Minibinder variants against a Syntrophoarchaeum protein-glutamate methylesterase

This site on the protein-glutamate methylesterase from Syntrophoarchaeum poses a mixed chemical problem. Its helices present hydrophobic side chains, while its loops mingle methionines and aromatic rings with glycines and polar groups. A binder has to cover the greasy surface without leaving buried polar atoms short of partners. All structures and binding effects described here are computed, and none is measured.

Target sequence: MQAERVIAIGASTGGLVALKEILSQLPDNIGAAVIIVQHMPSFIAKSIVTTLNEISKLPVKLAEDGDILEENTVYLAPGGERHVVVENGRIRLVDGDKVNFCRPSVDVMMESIAREFGPRVVGAILTGMGHDGARGIAAIKERGGVTIAQDKVTSAVFGMPKAAIETGKVDHVMPSYRIASAIMDALGGQRYT

The starting design, a helical minibinder of 89 residues, is the first lead: RLEFLKALSPEEKDRFIDWMAQMIVNALSYEMGFPKTDLSEEEIDAYVAEKARKYIAVYGGGFPDPGRTERIVFERARARALELKRAAR

Here is the predicted structure of the unmutated complex.
Amino acid sequence: MQAERVIAIGASTGGLVALKEILSQLPDNIGAAVIIVQHMPSFIAKSIVTTLNEISKLPVKLAEDGDILEENTVYLAPGGERHVVVENGRIRLVDGDKVNFCRPSVDVMMESIAREFGPRVVGAILTGMGHDGARGIAAIKERGGVTIAQDKVTSAVFGMPKAAIETGKVDHVMPSYRIASAIMDALGGQRYT
Amino acid sequence: RLEFLKALSPEEKDRFIDWMAQMIVNALSYEMGFPKTDLSEEEIDAYVAEKARKYIAVYGGGFPDPGRTERIVFERARARALELKRAAR
């Protein structure tokens, strides 16, 4: 079933631990698609998918060009030095310059999702070095989405979440073990209003 | 824990070390405005050492010798940063 709501997650250093914690708590009927940009060398992407599938109730796959964005499915941005965007409900793997020294970039993914889905987006920025995702989180908020950042205490590296928080566009700063419930609360709010 | 790193070949582990070093240099550029904002070698060394420790705190368990891996990450990131510093003159 094609998704009308999207959870967009950006992470880098220490992100795999936080992602495992989040995905282990999300139910298999979350009612949204999940898109993840985790900064990593391209050659380990399949191993990360395997690791996430061991604990996730939602099926995890590498995003493929042309994928229809389906509910209750997790799409990990693949390696190969291409950005991930969403156009007309489909994943596109696109060439381009590095953004924030990153390819794929969290900003590129989140800005495209914010444009496509507007207020039906929940964005989260997790632990990582650098500042990728700060513009993306602001774009999600500007379009009426809900925005979450991992807190300092649980971040292995409080770089990306700090940069996101400094935009003034983060709704909730949460320890990693509460981010899944914050995501679910945000989705529930979107449904009941 | 870190099974994906433990399973890497020696060449793949070396590529992961290079990636960590490059990410540190990227962070230095953003957080400190470097090399546009000049930093002393001592300031560069302190920043790079701190970030190398953080990377190894996360990933070191995937390597046979985390202490040696940390030193390699430090030296590669430091070398790249000093190259950028000299080029900015």
């Amino acid at each position: 079933m094609q998704a009308e709501r999207v959870i967009a997650i950006g992470a880098s250093t220490g992100g795999l631990v936080a992602l495992k914690e989040i995905l282990s708590q999300l139910p298999d009927n979350i009612g949204a698609a999940v898109i993840i940009v985790q900064h990593m060398p391209s050659f380990i992407a399949k191993s990360i998918v395997t690791t996430l599938n061991e604990i996730s109730k939602l099926p995890v796959k590498l995003a493929e060009d042309g994928d229809i964005l389906e509910e209750n499915t997790v799409y990990l941005a693949p390696g190969g030095e291409r950005h991930v965007v969403v156009e007309n409900g489909r994943i596109r793997l696109v060439d381009g310059d590095k953004v924030n020294f990153c390819r794929p970039s969290v900003d590129v993914m989140m800005e495209s999702i914010a444009r496509e889905f507007g207020p039906r987006v929940v964005g989260a920025i997790l632990t990582g070095m650098g500042h990728d995702g700060a513009r993306g989180i602001a774009a999600i908020k500007e379009r009426g989405g809900v925005t979450i950042a991992q807190d300092k205490v649980t971040s292995a590296v409080f770089g990306m979440p700090k940069a996101a928080i400094e935009t003034g566009k983060v709704d909730h700063v949460m320890p990693s073990y509460r981010i899944a419930s914050a995501i679910m609360d945000a989705l529930g709010g979107q449904r009941y209003t | 824990r870190l099974e994906f790193l433990k399973a890497l070949s020696p060449e793949e582990k070396d590529r992961f070390i290079d990636w960590m070093a490059q990410m540190i240099v990227n962070a230095l550029s953003y957080e400190m405005g470097f090399p546009k904002t000049d930093l002393s070698e001592e300031e560069i060394d302190a920043y790079v050492a701190e970030k190398a420790r953080k990377y190894i705190a996360v990933y070191g368990g995937g390597f046979p010798d985390p202490g040696r891996t940390e030193r390699i990450v430090f030296e590669r990131a430091r070398a790249r940063a000093l190259e950028l510093k000299r080029a900015a003159r």

Substitutions always refer to the binder, and each variant is built on the current lead.

1. Ala27Lys lengthens a helix 2 residue that rests against target Met129. The predicted interface is about as good as that of the current lead, which stays. Lys27 still meets Met129, perhaps through its aliphatic stem, while binder Tyr55 loses its hydrogen bond to target Thr13 at no evident net cost.

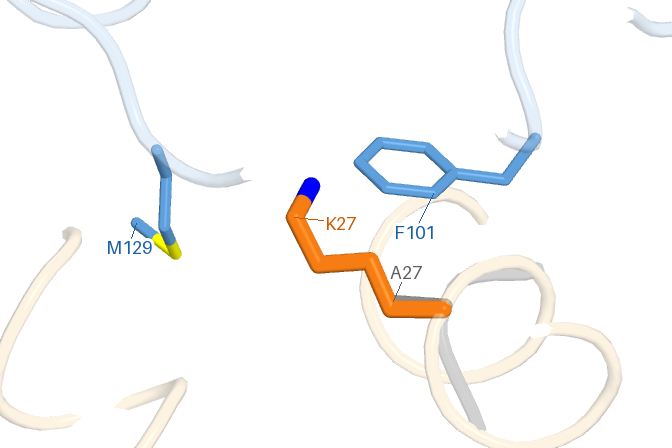
Ala27Lys near target Phe101 and Met129, with the old binder overlaid on the new pose, the old side chain gray, the new one orange and target residues blue. In every panel, a dashed line is a polar contact in that particular model; a bond that most other predictions lack is treated as absent in the text.

2. Leu8Ile alters a loop residue lying on target Phe43 and Ile44. On this prediction, binding would be essentially no different, and Leu8 is kept. Ile8 holds only the Ile44 contact, which suggests some tolerance in how this loop covers the hydrophobic patch.

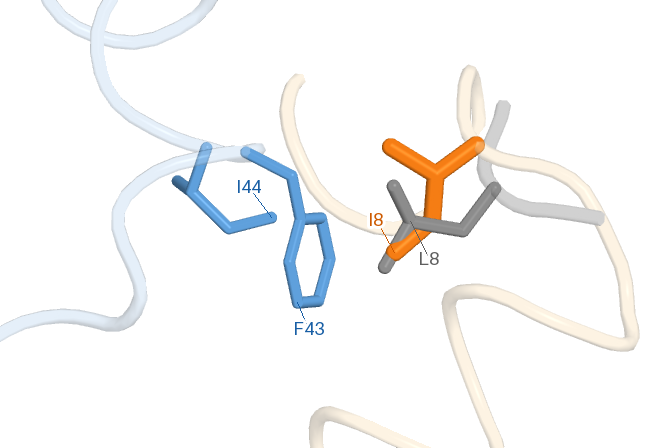
Leu8Ile beside target Phe43 and Ile44.

3. Asn26Leu+Tyr30Gln changes two helix 2 residues, which touch target Phe101 and His131 respectively. Modelled binding moves neither up nor down appreciably, so the pair is set aside. Leu26 stays on Phe101. Gln30 lies against target Asn100, Phe101 and His131 and hydrogen-bonds to the backbone of Asn100 and His131, while binder Glu31 bonds to the backbone of target Gly130. The contacts do not explain why these additions bring no net gain.

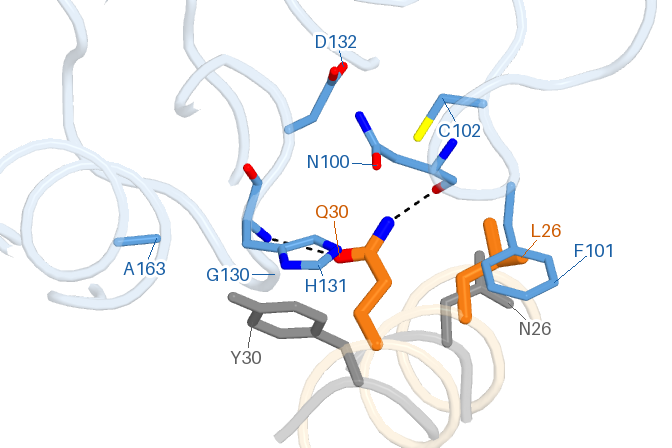
Asn26Leu+Tyr30Gln among target Asn100, Phe101, Gly130 and His131.

4. Tyr30His puts a smaller ring where tyrosine leans on target His131. Versus the current lead, this variant is predicted to be about an equally good binder, and Tyr30 remains. His30 keeps the contact and adds a hydrogen bond to His131, which may only repay the cost of removing water from the two rings.

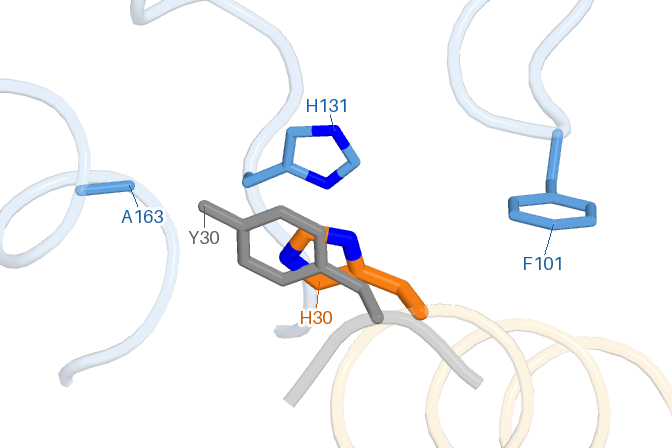
Tyr30His with target Phe101, His131 and Ala163.

5. Asn26Tyr replaces the small amide next to target Phe101 with a phenol. The computed interface is roughly level with that of the current lead, and the substitution is dropped. Tyr26 spreads over target Asn100, Phe101, Cys102, Gly130 and His131, with hydrogen bonds to the backbone of Asn100 and His131. Burying so much polar surface may offset the wider footprint.

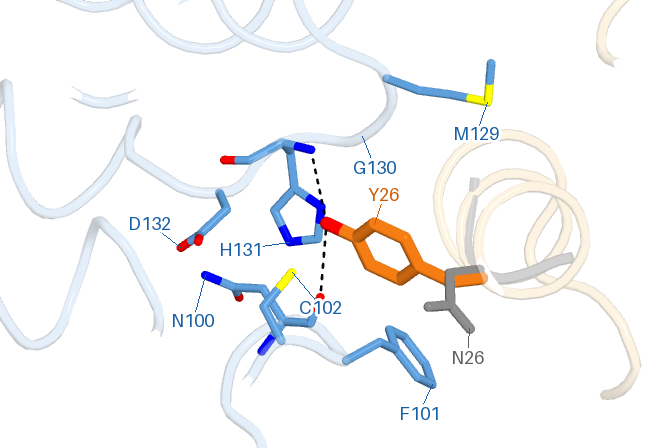
Asn26Tyr near target Asn100, Phe101, Cys102, Gly130 and His131.

6. Phe4Arg puts a charge in helix 1, where the phenyl ring sits on target Leu16 and Ile44. On this prediction, binding would be weaker, so Phe4 stays. Arg4 instead meets target Ser47 and Thr50, hydrogen-bonds to Thr51 and forms a salt bridge with Glu54. These polar links compete with water and probably cannot replace the lost hydrophobic cover.

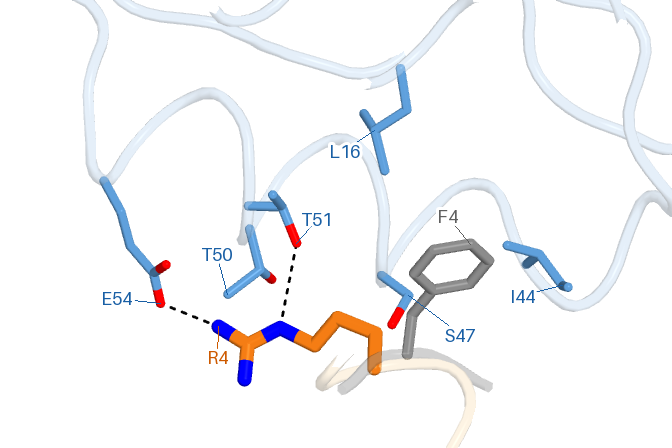
Phe4Arg with target Leu16, Ile44, Ser47, Thr50, Thr51 and Glu54.

7. Arg1Tyr changes the N-terminal residue, which has no lasting contact with the target. Per the model, binding holds about steady, and the current lead is unchanged. Tyr1 reaches target Val17, and binder Tyr30 picks up target Gly130. A contact made from a potentially mobile chain end may be worth little.

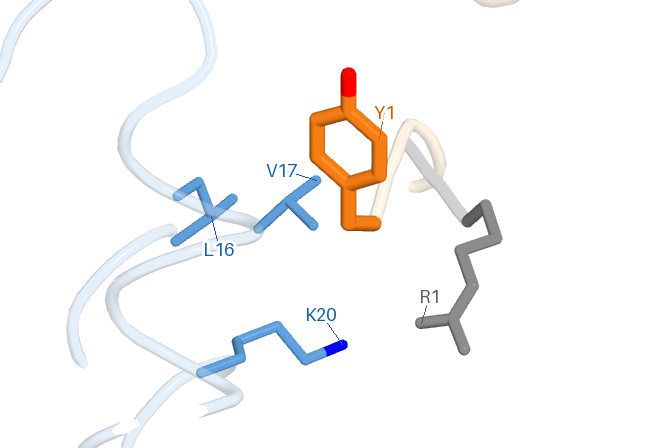
Arg1Tyr near target Leu16, Val17 and Lys20.

8. Tyr55Leu removes a helix 3 ring that touches target Thr13 and Met129 and hydrogen-bonds to Thr13. This variant is predicted to be by far the stronger binder and becomes the current lead. Leu55 keeps both neighbours without the hydrogen bond, while binder Met23 now meets Met129 and binder Tyr59 meets Thr13. A smaller nonpolar side chain plausibly lets the surrounding residues settle closer to the target.

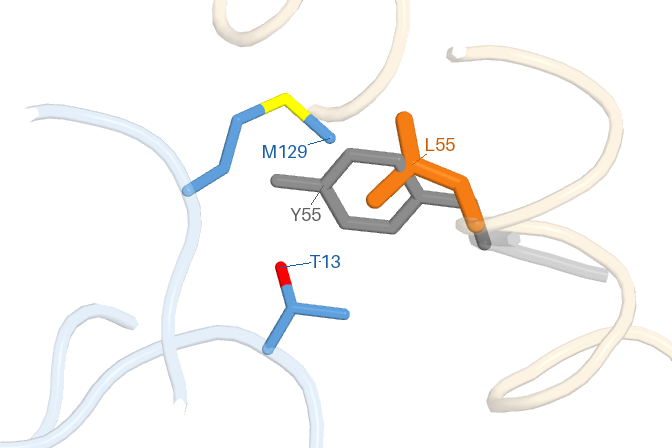
Tyr55Leu beside target Thr13 and Met129.

9. Asn26Met swaps the amide on target Phe101 for a flexible thioether. The modelled interface is about equal to that of the current lead, so Asn26 is retained. Met26 extends from Phe101 to target Met129 and Gly130. As with tyrosine, extra reach from this position appears to add little.

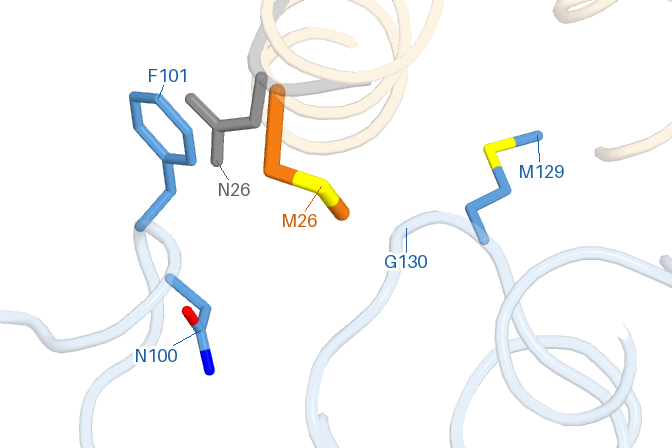
Asn26Met with target Asn100, Phe101, Met129 and Gly130.

10. Tyr30Gln, now on its own, replaces the ring lying against target His131. On this prediction, binding would be stronger, and Gln30 joins Leu55 in the current lead. Gln30 hydrogen-bonds to the backbone of target Asn100 and His131 and also touches Phe101 and Gly130. Binder Glu31 gains a bond to the Gly130 backbone, although the recent contacts of binder Met23 and Tyr59 fade. The amide probably helps by bridging two target loops. Similar bonds give no gain in variant 3, so the benefit may depend on having Asn26, Leu55 or both in the binder.

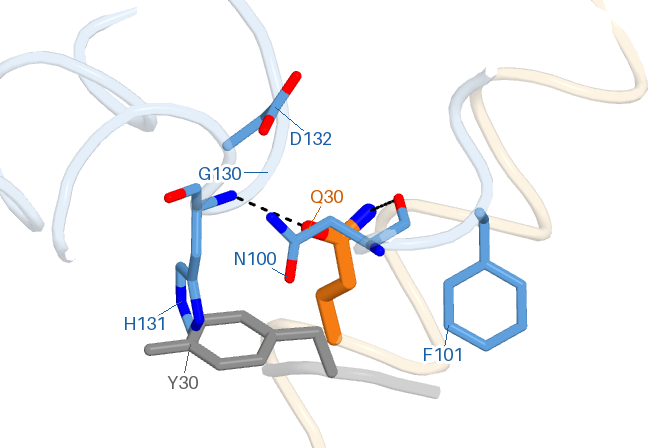
Tyr30Gln among target Asn100, Phe101, Gly130, His131 and Asp132.

11. Met23Leu alters a helix 2 residue that only grazes target Ser12, Thr13 and Met129. Computed binding shows no clear move in either direction, and Met23 stays. Leu23 makes firmer contact with Met129, but trading one medium-sized hydrophobic residue for another seems to matter little here.

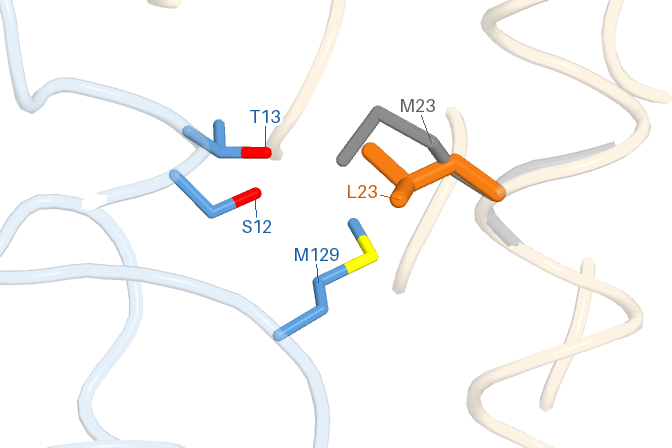
Met23Leu near target Ser12, Thr13 and Met129.

12. Gln30His puts an imidazole in place of the amide bonded to the backbone of target Asn100 and His131. Versus the current lead, this variant is expected to be the weaker binder and is not kept. His30 touches and hydrogen-bonds to His131 alone, and binder Glu31 loses its bond to target Gly130. Like tyrosine, histidine apparently fails to span the two loops, which fits their similar showing in variant 4.

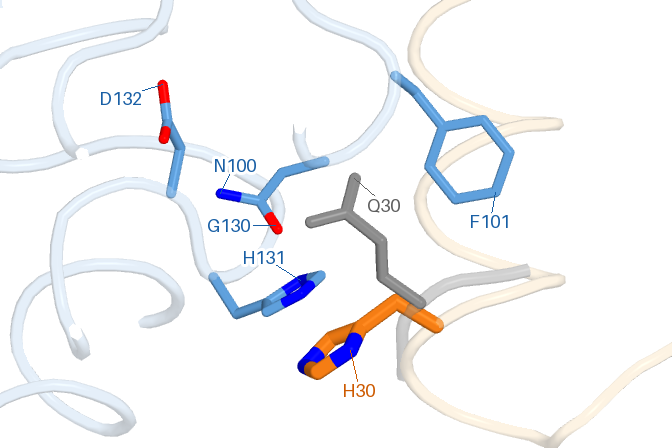
Gln30His with target Asn100, Phe101, Gly130, His131 and Asp132.

13. Glu31Leu+Val58Gly removes both the helix 2 carboxylate bonded to the backbone of target Gly130 and the helix 3 side chain covering target Thr13 and Gly14. The predicted interface is worse than that of the current lead, and neither substitution is carried forward. Leu31 merely brushes target His131, and Gly58 has only faint contact with target Gly14, Val17 and Ala156. Binder Leu2 gains target Leu16, but binder Leu8 and Gln30 part from target Phe43 and Gly130 respectively. The lost bond, the lost packing or glycine's tendency to loosen a helix could each be responsible, and this pair cannot separate them.

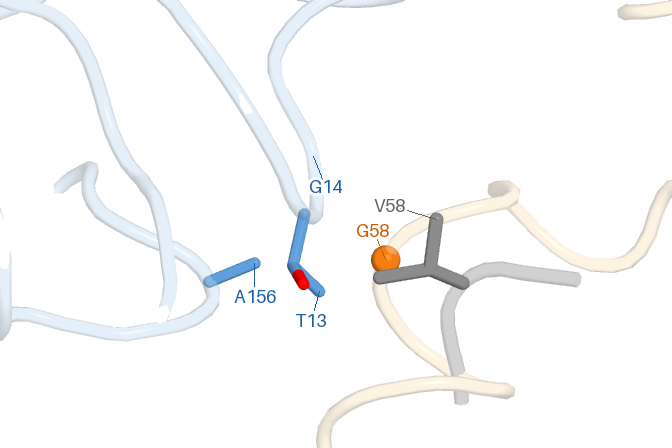
Val58Gly near target Thr13, Gly14 and Ala156.

14. Arg1Lys keeps the positive charge on a residue that hardly reaches target Lys20. On this prediction, binding would be much the same, so Arg1 remains. Lys1 only skims target Val17 and Lys20, consistent with a position at the fringe of the interface.

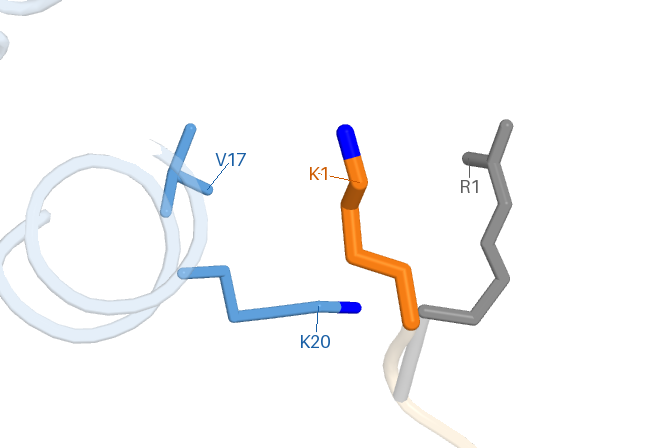
Arg1Lys beside target Val17 and Lys20.

15. Ser29Arg+Leu55Ala enlarges a helix 2 residue on target Phe101 and shrinks the helix 3 residue on target Thr13 and Met129. Per the model, binding moves upward, and the pair enters the current lead. Arg29 still lies on Phe101. Ala55 scarcely reaches Thr13 or Met129, while binder Met23 and Ile24 close onto Met129. Arginine may suit the aromatic ring, and less bulk at position 55 may let helix 2 approach, but neither substitution is tested alone, so neither can take the credit.

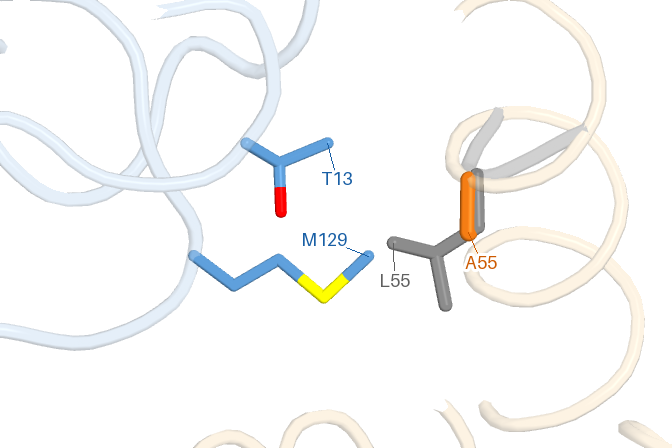
Leu55Ala beside target Thr13 and Met129.

The best design overall carries Ser29Arg+Tyr30Gln+Tyr55Ala relative to the start. It is predicted to bind far better than the starting design, and its interface is modelled with confidence.

Final sequence: RLEFLKALSPEEKDRFIDWMAQMIVNALRQEMGFPKTDLSEEEIDAYVAEKARKAIAVYGGGFPDPGRTERIVFERARARALELKRAAR

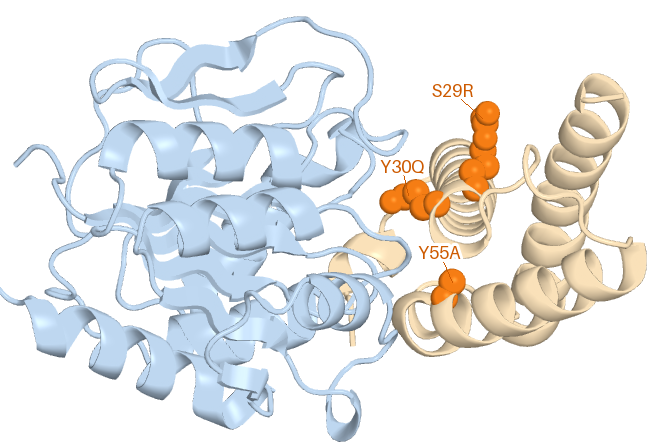
The whole final complex, with the target pale blue, the binder pale orange and the side chains that differ from the start as orange spheres.

The predictions favor hydrophobic cover on the target's helical patch. Binder Phe4 lies on target Leu16, Ile44 and Ile48, with binder Leu2 and Leu8 nearby on target Leu16 and Phe43. Binder Phe16 and Trp19 extend this cover across target His39, Met40 and Pro41, though no variant tests them. Around target Thr13 and Met129, the preference is for a nonpolar residue smaller than tyrosine at binder position 55, with binder Met23, Ile24 and Ala27 gathered on Met129 and binder Val58 over target Thr13 and Gly14.

At the target loops bearing Asn100 and His131, the predictions favor a glutamine at binder position 30 that bonds to both backbones, in the company of binder Asn26 and Glu31. Binder positions 1, 8, 23, 26 and 27 accept the substitutions tried without clear gain, and arginine at 29 is supported only together with alanine at 55. The predictions argue against arginine at 4, tyrosine or histidine at 30, tyrosine at 55, and giving up Glu31 and Val58 together. Added contacts or hydrogen bonds alone are an unreliable guide to predicted binding at this site.